The target is the helicase ATP-binding domain-containing protein from Parelaphostrongylus tenuis, shown here as a sequence that may be one domain of it: MRINVTNFGEQAVVADPLVGRHLRSHQKEGVRFIFSALREGHGFILADEMGLGKSIQAIVATMALLKQQSNSTQSVLRKCLIVVPSSLVGNWKCEFLKWFRMNRLPVIIVKRASDISSYACSFNTYPYLIISYEMALRYSANLASIRFDILVCDEGHRLKNINTKLRQALDSLAIPRRLLLTGTPIQNDIEEFFSLLNFVRPNYL
The starting binder is a nanobody, numbered sequentially from its first residue: QVQLVESGGGLVQAGGSLRLSCAASGSNISYLIMGWYRQAPGKQRELVAAILSSGNTLYADSVKGRFTLSRDNAKNTVYLQMNSLKPEDTAVYYCNVILGPGYWGQGTQVTVSS
Every structure and every verdict below is computed from predicted complexes, not measured at the bench.

The first candidate carries L52F. Position 52 sits in CDR2 of the binder, where L52 makes only slight contact with the target's I186. The substitution is predicted to be helpful, and the candidate scores above the starting design. F52 now reaches A47, E49, I186 and F193 of the target, and the neighbouring binder residue L58 gains contact with I190. A likely reason is that the larger aromatic ring covers nonpolar surface that leucine leaves exposed. L52F is kept, and the design carrying it is now the parent sequence.

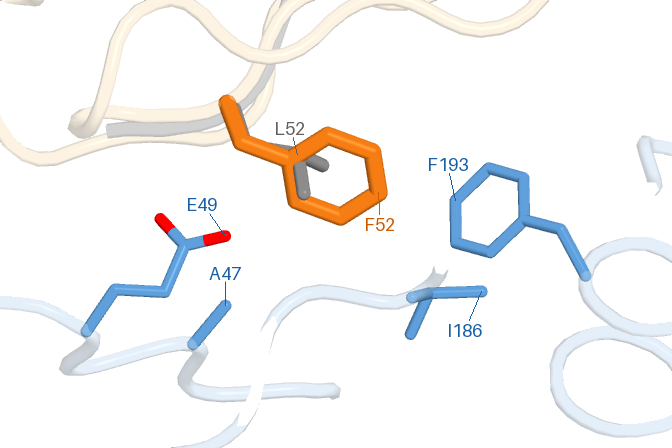
L52F in close-up, with the old side chain in gray, the new one in orange and the target's A47, E49, I186 and F193 in blue. The close-ups each come from a single predicted structure, whose polar contacts are dashed; the discussion ignores those that don't recur across predictions.

The next candidate makes L99F in CDR3. In the parent sequence, L99 nestles against the target's F44, I45, L197, V200, R201 and Y204, and its backbone hydrogen-bonds to Y204. L99F is predicted to be strongly harmful, scoring far below the parent sequence, which stays unchanged. F99 still touches F44, I45, L197 and V200, but contact with R201 and Y204 is gone, and so is the backbone hydrogen bond. Phenylalanine is as greasy as leucine, so the problem is probably its size and shape rather than its polarity.

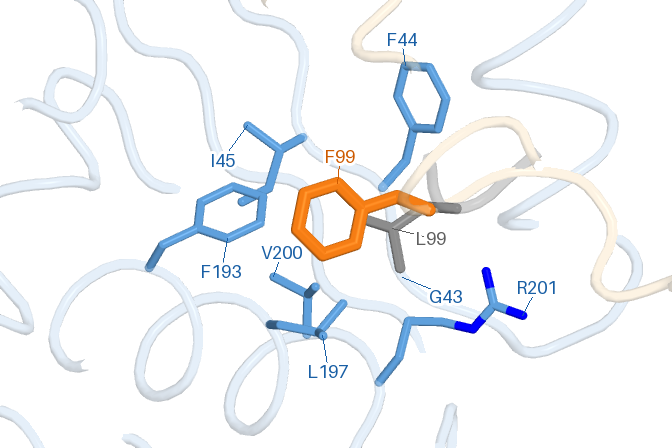
L99F in close-up, with the target's F44, I45, L197, V200 and R201 among the residues drawn.

L32F comes next, in CDR1, where L32 lies against the target's F33. This substitution is predicted to be harmless: the candidate scores about level with the parent sequence, which is retained with L32. F32 keeps the contact with F33 and adds E29 and G30. The wider contact brings no predicted gain, perhaps because leucine already covers the nonpolar part of this patch.

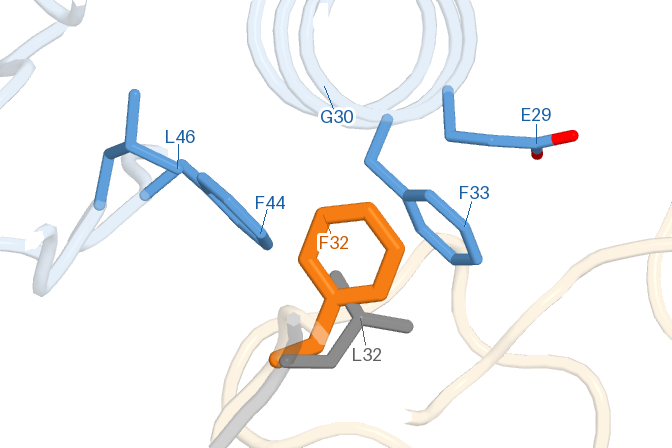
L32F in close-up, with the target's E29, G30 and F33 among the residues drawn.

Three substitutions arrive together in L32V/F52Y/N56A. L32 touches F33; F52 covers A47, E49, I186 and F193; N56, also in CDR2, only grazes E49. The combination is predicted to be helpful, scoring above the parent sequence, and all three changes are carried forward into a new parent sequence. V32 keeps its hold on F33. Y52 contacts A47, E49, P185 and F193, and its side chain hydrogen-bonds to the backbone of I186. A56 now rests on P185 and Q187. Tyrosine can pair a nonpolar ring with a polar hydroxyl, which suits such a mixed surface, but the test does not show which substitution deserves the credit.

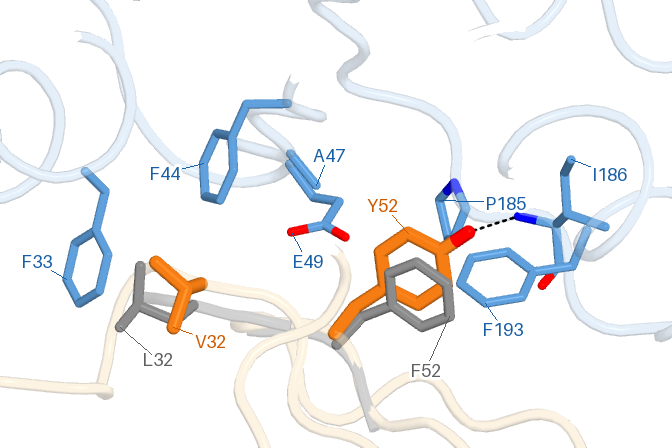
L32V and F52Y in close-up, with the target's F33, A47, E49, P185, I186 and F193 among the residues drawn.

Y31E/Y52R/G100A touches all three loops. Y31 in CDR1 contacts the target's H26, Y52 has the contacts just described, and G100 in CDR3 lies only lightly against R201 and Y204. Together these substitutions are predicted to be strongly harmful, and the parent sequence stands. The model does not place any of the three new residues reliably, so their contacts cannot explain the result or divide the blame.

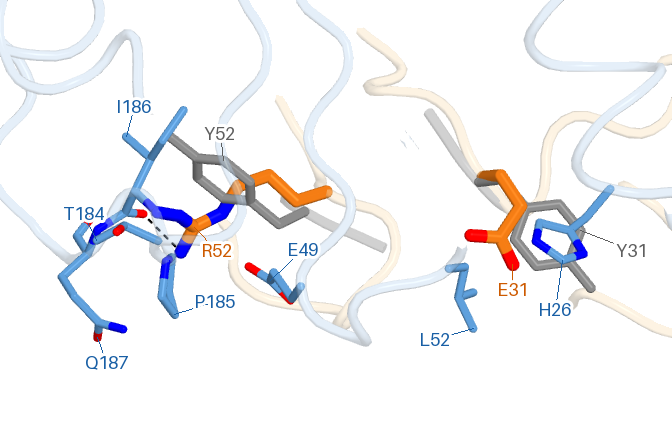
Y31E and Y52R in close-up, with the target's H26, E49, P185, I186 and Q187 among the residues drawn.

I33E changes a CDR1 residue that sits against A47 and F193 of the target. Alone, it is predicted to be strongly harmful, so I33 remains in the parent sequence. E33 still meets A47 but loses F193, and the binder's Y52 and S54 both lose contact with E49. A negative charge is probably costly beside these nonpolar side chains, with the acidic E49 nearby.

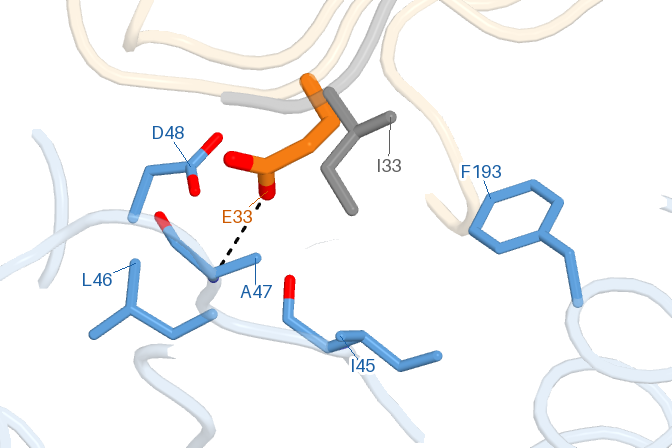
I33E in close-up, with the target's I45, A47 and F193 among the residues drawn.

A56I enlarges the CDR2 residue that rests on P185 and Q187. It is predicted to be harmless, neither clearly above nor clearly below the parent sequence, which keeps A56. I56 touches the same two target residues. The extra bulk evidently finds little new to do here, although the binder's S54 gains a hydrogen bond to E49 and the backbone of N28 gains one to E29.

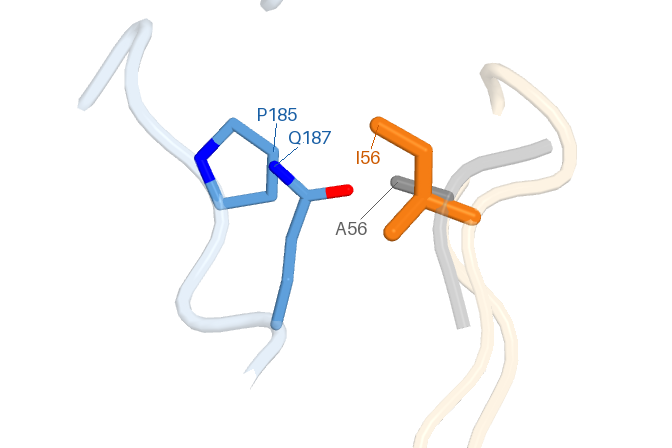
A56I in close-up, with the target's P185 and Q187.

I98Y returns to CDR3, where I98 fits against the target's F193 and L197. The candidate scores far below the parent sequence; this single substitution is predicted to be strongly harmful and is dropped. Y98 contacts F33 and F44 instead, while the hydrogen bonds to Y204 from Y37 and from the backbone of L99 both disappear. Tyrosine is probably too large and too polar to replace isoleucine in this spot.

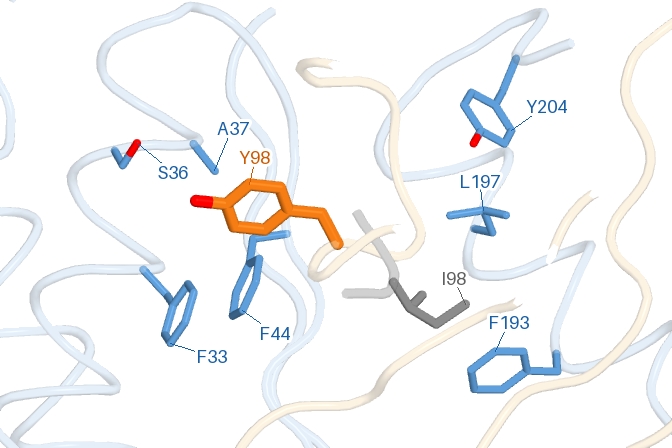
I98Y in close-up, with the target's F33, F44, F193, L197 and Y204 among the residues drawn.

Y52F/A56N/L99G combines two CDR2 changes with one in CDR3. Y52 and A56 hold the contacts already described, and L99 again spans F44, I45, L197, V200, R201 and Y204. The trio is predicted to be strongly harmful, leaving the parent sequence in place. F52 keeps A47, E49, I186 and F193, N56 only brushes E49 and P185, and G99 has just faint contacts left. Removing the leucine side chain is a plausible major cost, though the three effects cannot be separated.

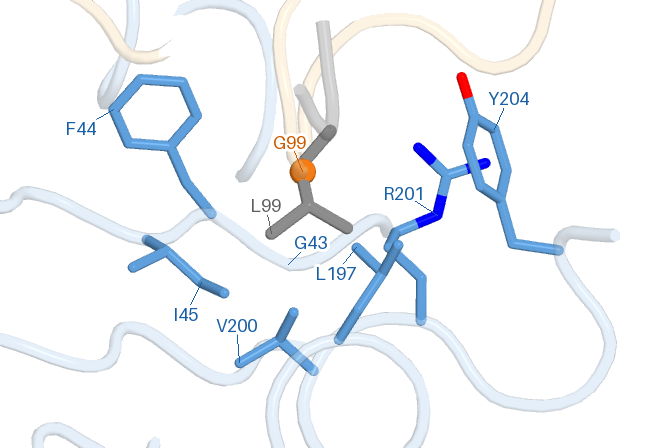
L99G in close-up, with the target's F44, I45, L197, V200, R201 and Y204 among the residues drawn.

Y52K tests position 52 by itself, replacing a ring that touches A47, E49, P185 and F193 and a side chain that hydrogen-bonds to the backbone of I186. The verdict is strongly harmful, far below the parent sequence, so Y52 stays. K52 touches only I186. Although lysine's positive charge could in principle suit E49, no such contact appears; the loss of the aromatic ring likely matters more.

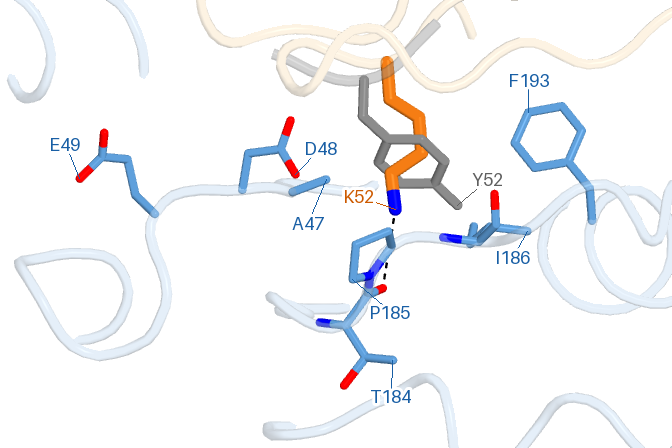
Y52K in close-up, with the target's A47, E49, P185, I186 and F193 among the residues drawn.

S27N/L58Y/G100I spreads across the loops. S27 in CDR1 touches F33, L58 in CDR2 packs against Q187, I190 and F193, and G100 lies lightly near R201 and Y204. This candidate is predicted to be strongly harmful, and none of its changes is kept. N27 adds E29, Y58 trades Q187 for F194, and I100 meets F33 and F44. Y52, meanwhile, loses E49 and its hydrogen bond to I186. New contacts clearly do not guarantee a better score, and the culprit remains unidentified.

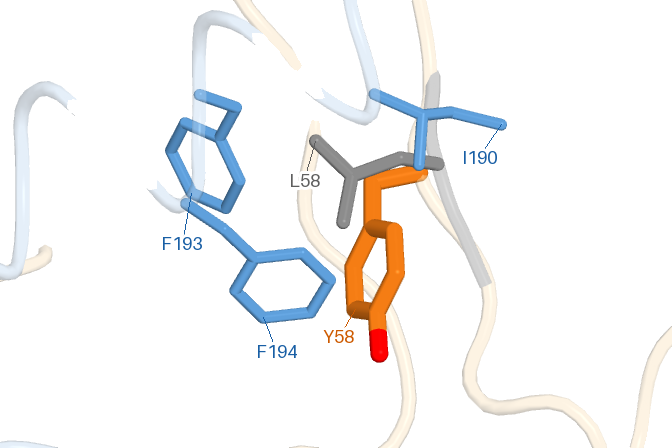
L58Y in close-up, with the old binder laid onto the new pose and the target's I190, F193 and F194 drawn.

In Y31L/S54K/L58G, the starting contacts are Y31 with H26, S54 in CDR2 with E49, and L58 with Q187, I190 and F193. The set scores far below the parent sequence and is predicted to be strongly harmful, so it is set aside. L31 still touches H26 and K54 still touches E49, but G58 barely meets N188 and I190. Losing the side chain at 58 may contribute, since glycine offers almost no nonpolar surface.

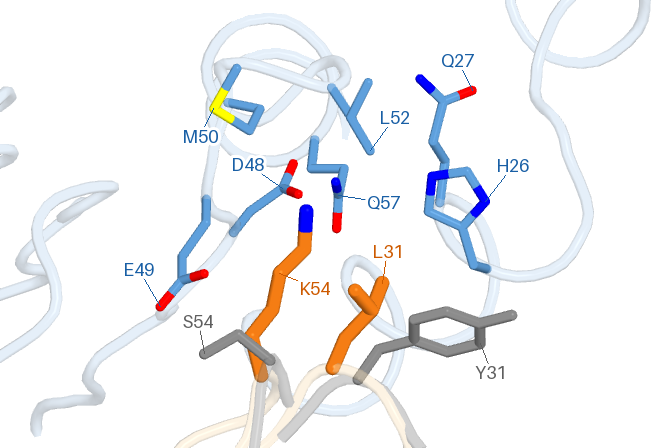
Y31L and S54K in close-up, with the target's H26 and E49 among the residues drawn.

N28K/A50I/L58E alters N28 in CDR1, which touches E29, and two CDR2 residues: A50, which touches F193, and L58, with its contacts to Q187, I190 and F193. Again the prediction is strongly harmful, and the parent sequence is unchanged. K28 and I50 keep their partners. E58 instead touches N188 and hydrogen-bonds through its side chain to the backbone of Q187, giving up I190 and F193. A charged group is probably a poor exchange for leucine there, but the other two changes may also contribute.

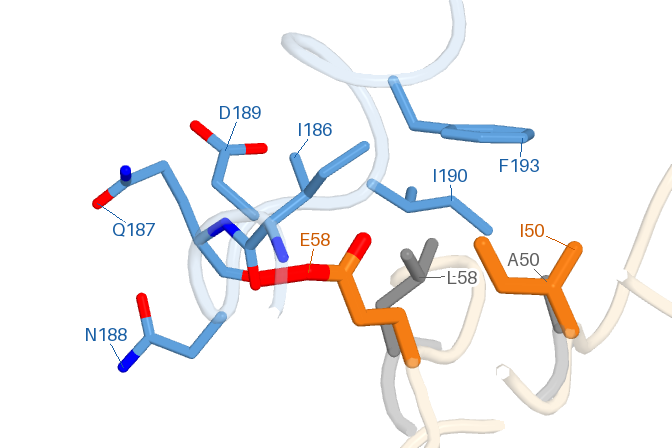
A50I and L58E in close-up, with the target's Q187, N188, I190 and F193 among the residues drawn.

V32Y/Y52F/I98V starts from V32 against F33, Y52 in its CDR2 site, and I98 against F193 and L197. It is predicted to be strongly harmful, and the parent sequence continues without it. Y32 gains side-chain hydrogen bonds to the backbone of H26 and G30 and touches E29, G30 and F33. F52, however, keeps only F193, and V98 has only weak contacts. The new hydrogen bonds do not make up for whatever is lost, and the combination hides which change costs most.

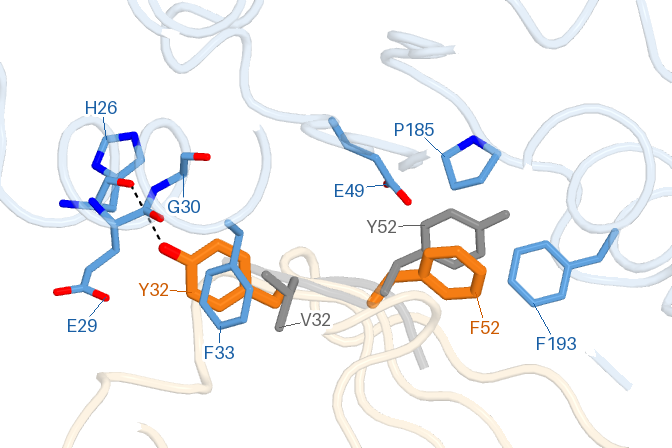
V32Y and Y52F in close-up, with the target's H26, E29, G30, F33 and F193 among the residues drawn.

L58W/Y59Q/G100Y changes L58, with its contacts to Q187, I190 and F193; Y59, a CDR2 residue that only skims I190; and G100, lightly placed near R201 and Y204. Together they are predicted to be strongly harmful, and L58, Y59 and G100 all stay. W58 contacts I190, F193 and F194, Q59 has no steady partner, and Y100 meets F33 and S36. The contacts alone do not explain so large a drop.

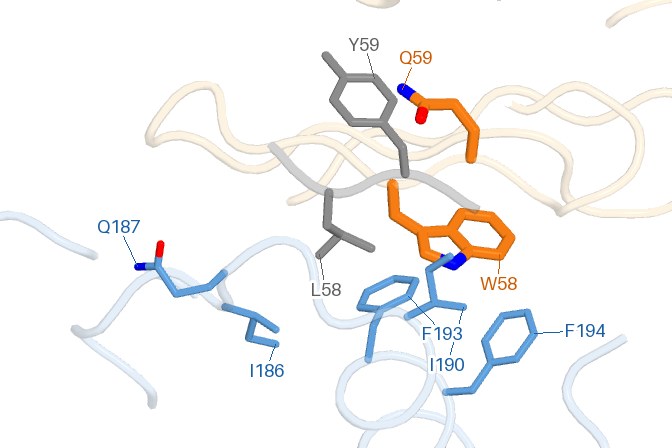
L58W and Y59Q in close-up, with the target's Q187, I190, F193 and F194 among the residues drawn.

N28R/V32W/Y59I replaces N28, which touches E29, V32, which touches F33, and Y59, which skims I190. The candidate is predicted to be harmful, plainly below the parent sequence, which is kept. R28 finds no steady partner despite the acidic E29 nearby. W32 spans E29, G30 and F33, while I59 still only skims I190. The binder's S27 loses F33 and V97 loses F44, so the bulky tryptophan may disturb its neighbours.

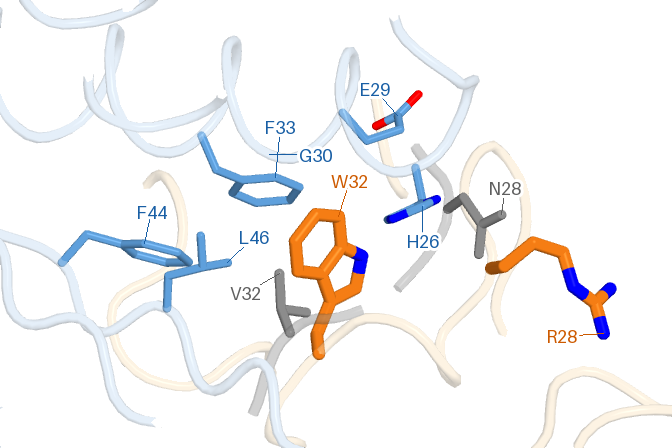
N28R and V32W in close-up, with the target's E29, G30, F33 and F44 among the residues drawn.

Y52F/S54Y/G100Y begins with Y52 in its familiar site, S54 against E49, and G100 near R201 and Y204. This combination is predicted to be harmless, scoring about level with the parent sequence, so nothing is carried forward. F52 keeps A47, I186 and F193. Y54 touches A47, E49 and P185, and its side chain now hydrogen-bonds to the backbone of I186, while Y100 touches F33. Y54 appears to take over part of the role Y52 had, which may balance the losses.

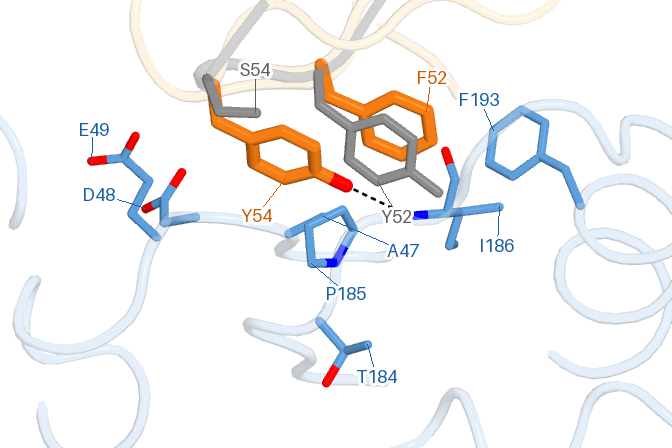
Y52F and S54Y in close-up, with the target's A47, E49, P185, I186 and F193 among the residues drawn.

The overall best design is therefore the parent sequence carrying V32, Y52 and A56, which is predicted to score far above the starting nanobody: QVQLVESGGGLVQAGGSLRLSCAASGSNISYVIMGWYRQAPGKQRELVAAIYSSGATLYADSVKGRFTLSRDNAKNTVYLQMNSLKPEDTAVYYCNVILGPGYWGQGTQVTVSS

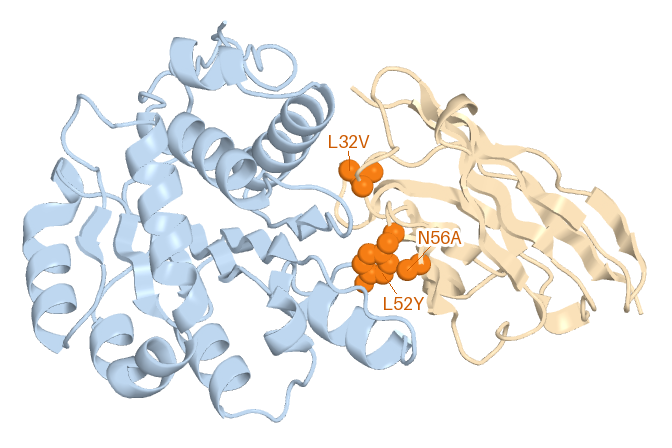
The whole final complex, with the target in pale blue, the binder in pale orange and the side chains that differ from the start as orange spheres.

What this target wants, according to the predictions, is a mostly nonpolar binder surface with a few well-placed polar contacts. In CDR3, keep L99 against F44, I45, L197 and V200: phenylalanine alone is strongly harmful, and glycine fails as part of a set. Keep I98 against F193 and L197 too; tyrosine alone is strongly harmful, while valine is tested only in a failing combination. In CDR1, I33 should stay nonpolar beside A47 and F193, since glutamate alone is strongly harmful.

In CDR2, position 52 favors an aromatic ring near A47, I186 and F193. Phenylalanine improves on leucine, and lysine in place of tyrosine is strongly harmful. Tyrosine's advantage over phenylalanine is not isolated. Position 58 appears to favor leucine near I190 and F193, because every candidate that replaces it scores far lower, though always alongside other changes.

Some positions are more forgiving. At 32, leucine and phenylalanine score alike and valine belongs to the best design; tyrosine and tryptophan appear only in losing sets. At 56, a small alanine suffices and isoleucine adds nothing clear. The predictions favor avoiding charge at 33 and 52 and added bulk at 98 and 99, and they caution against counting new contacts as proof of improvement.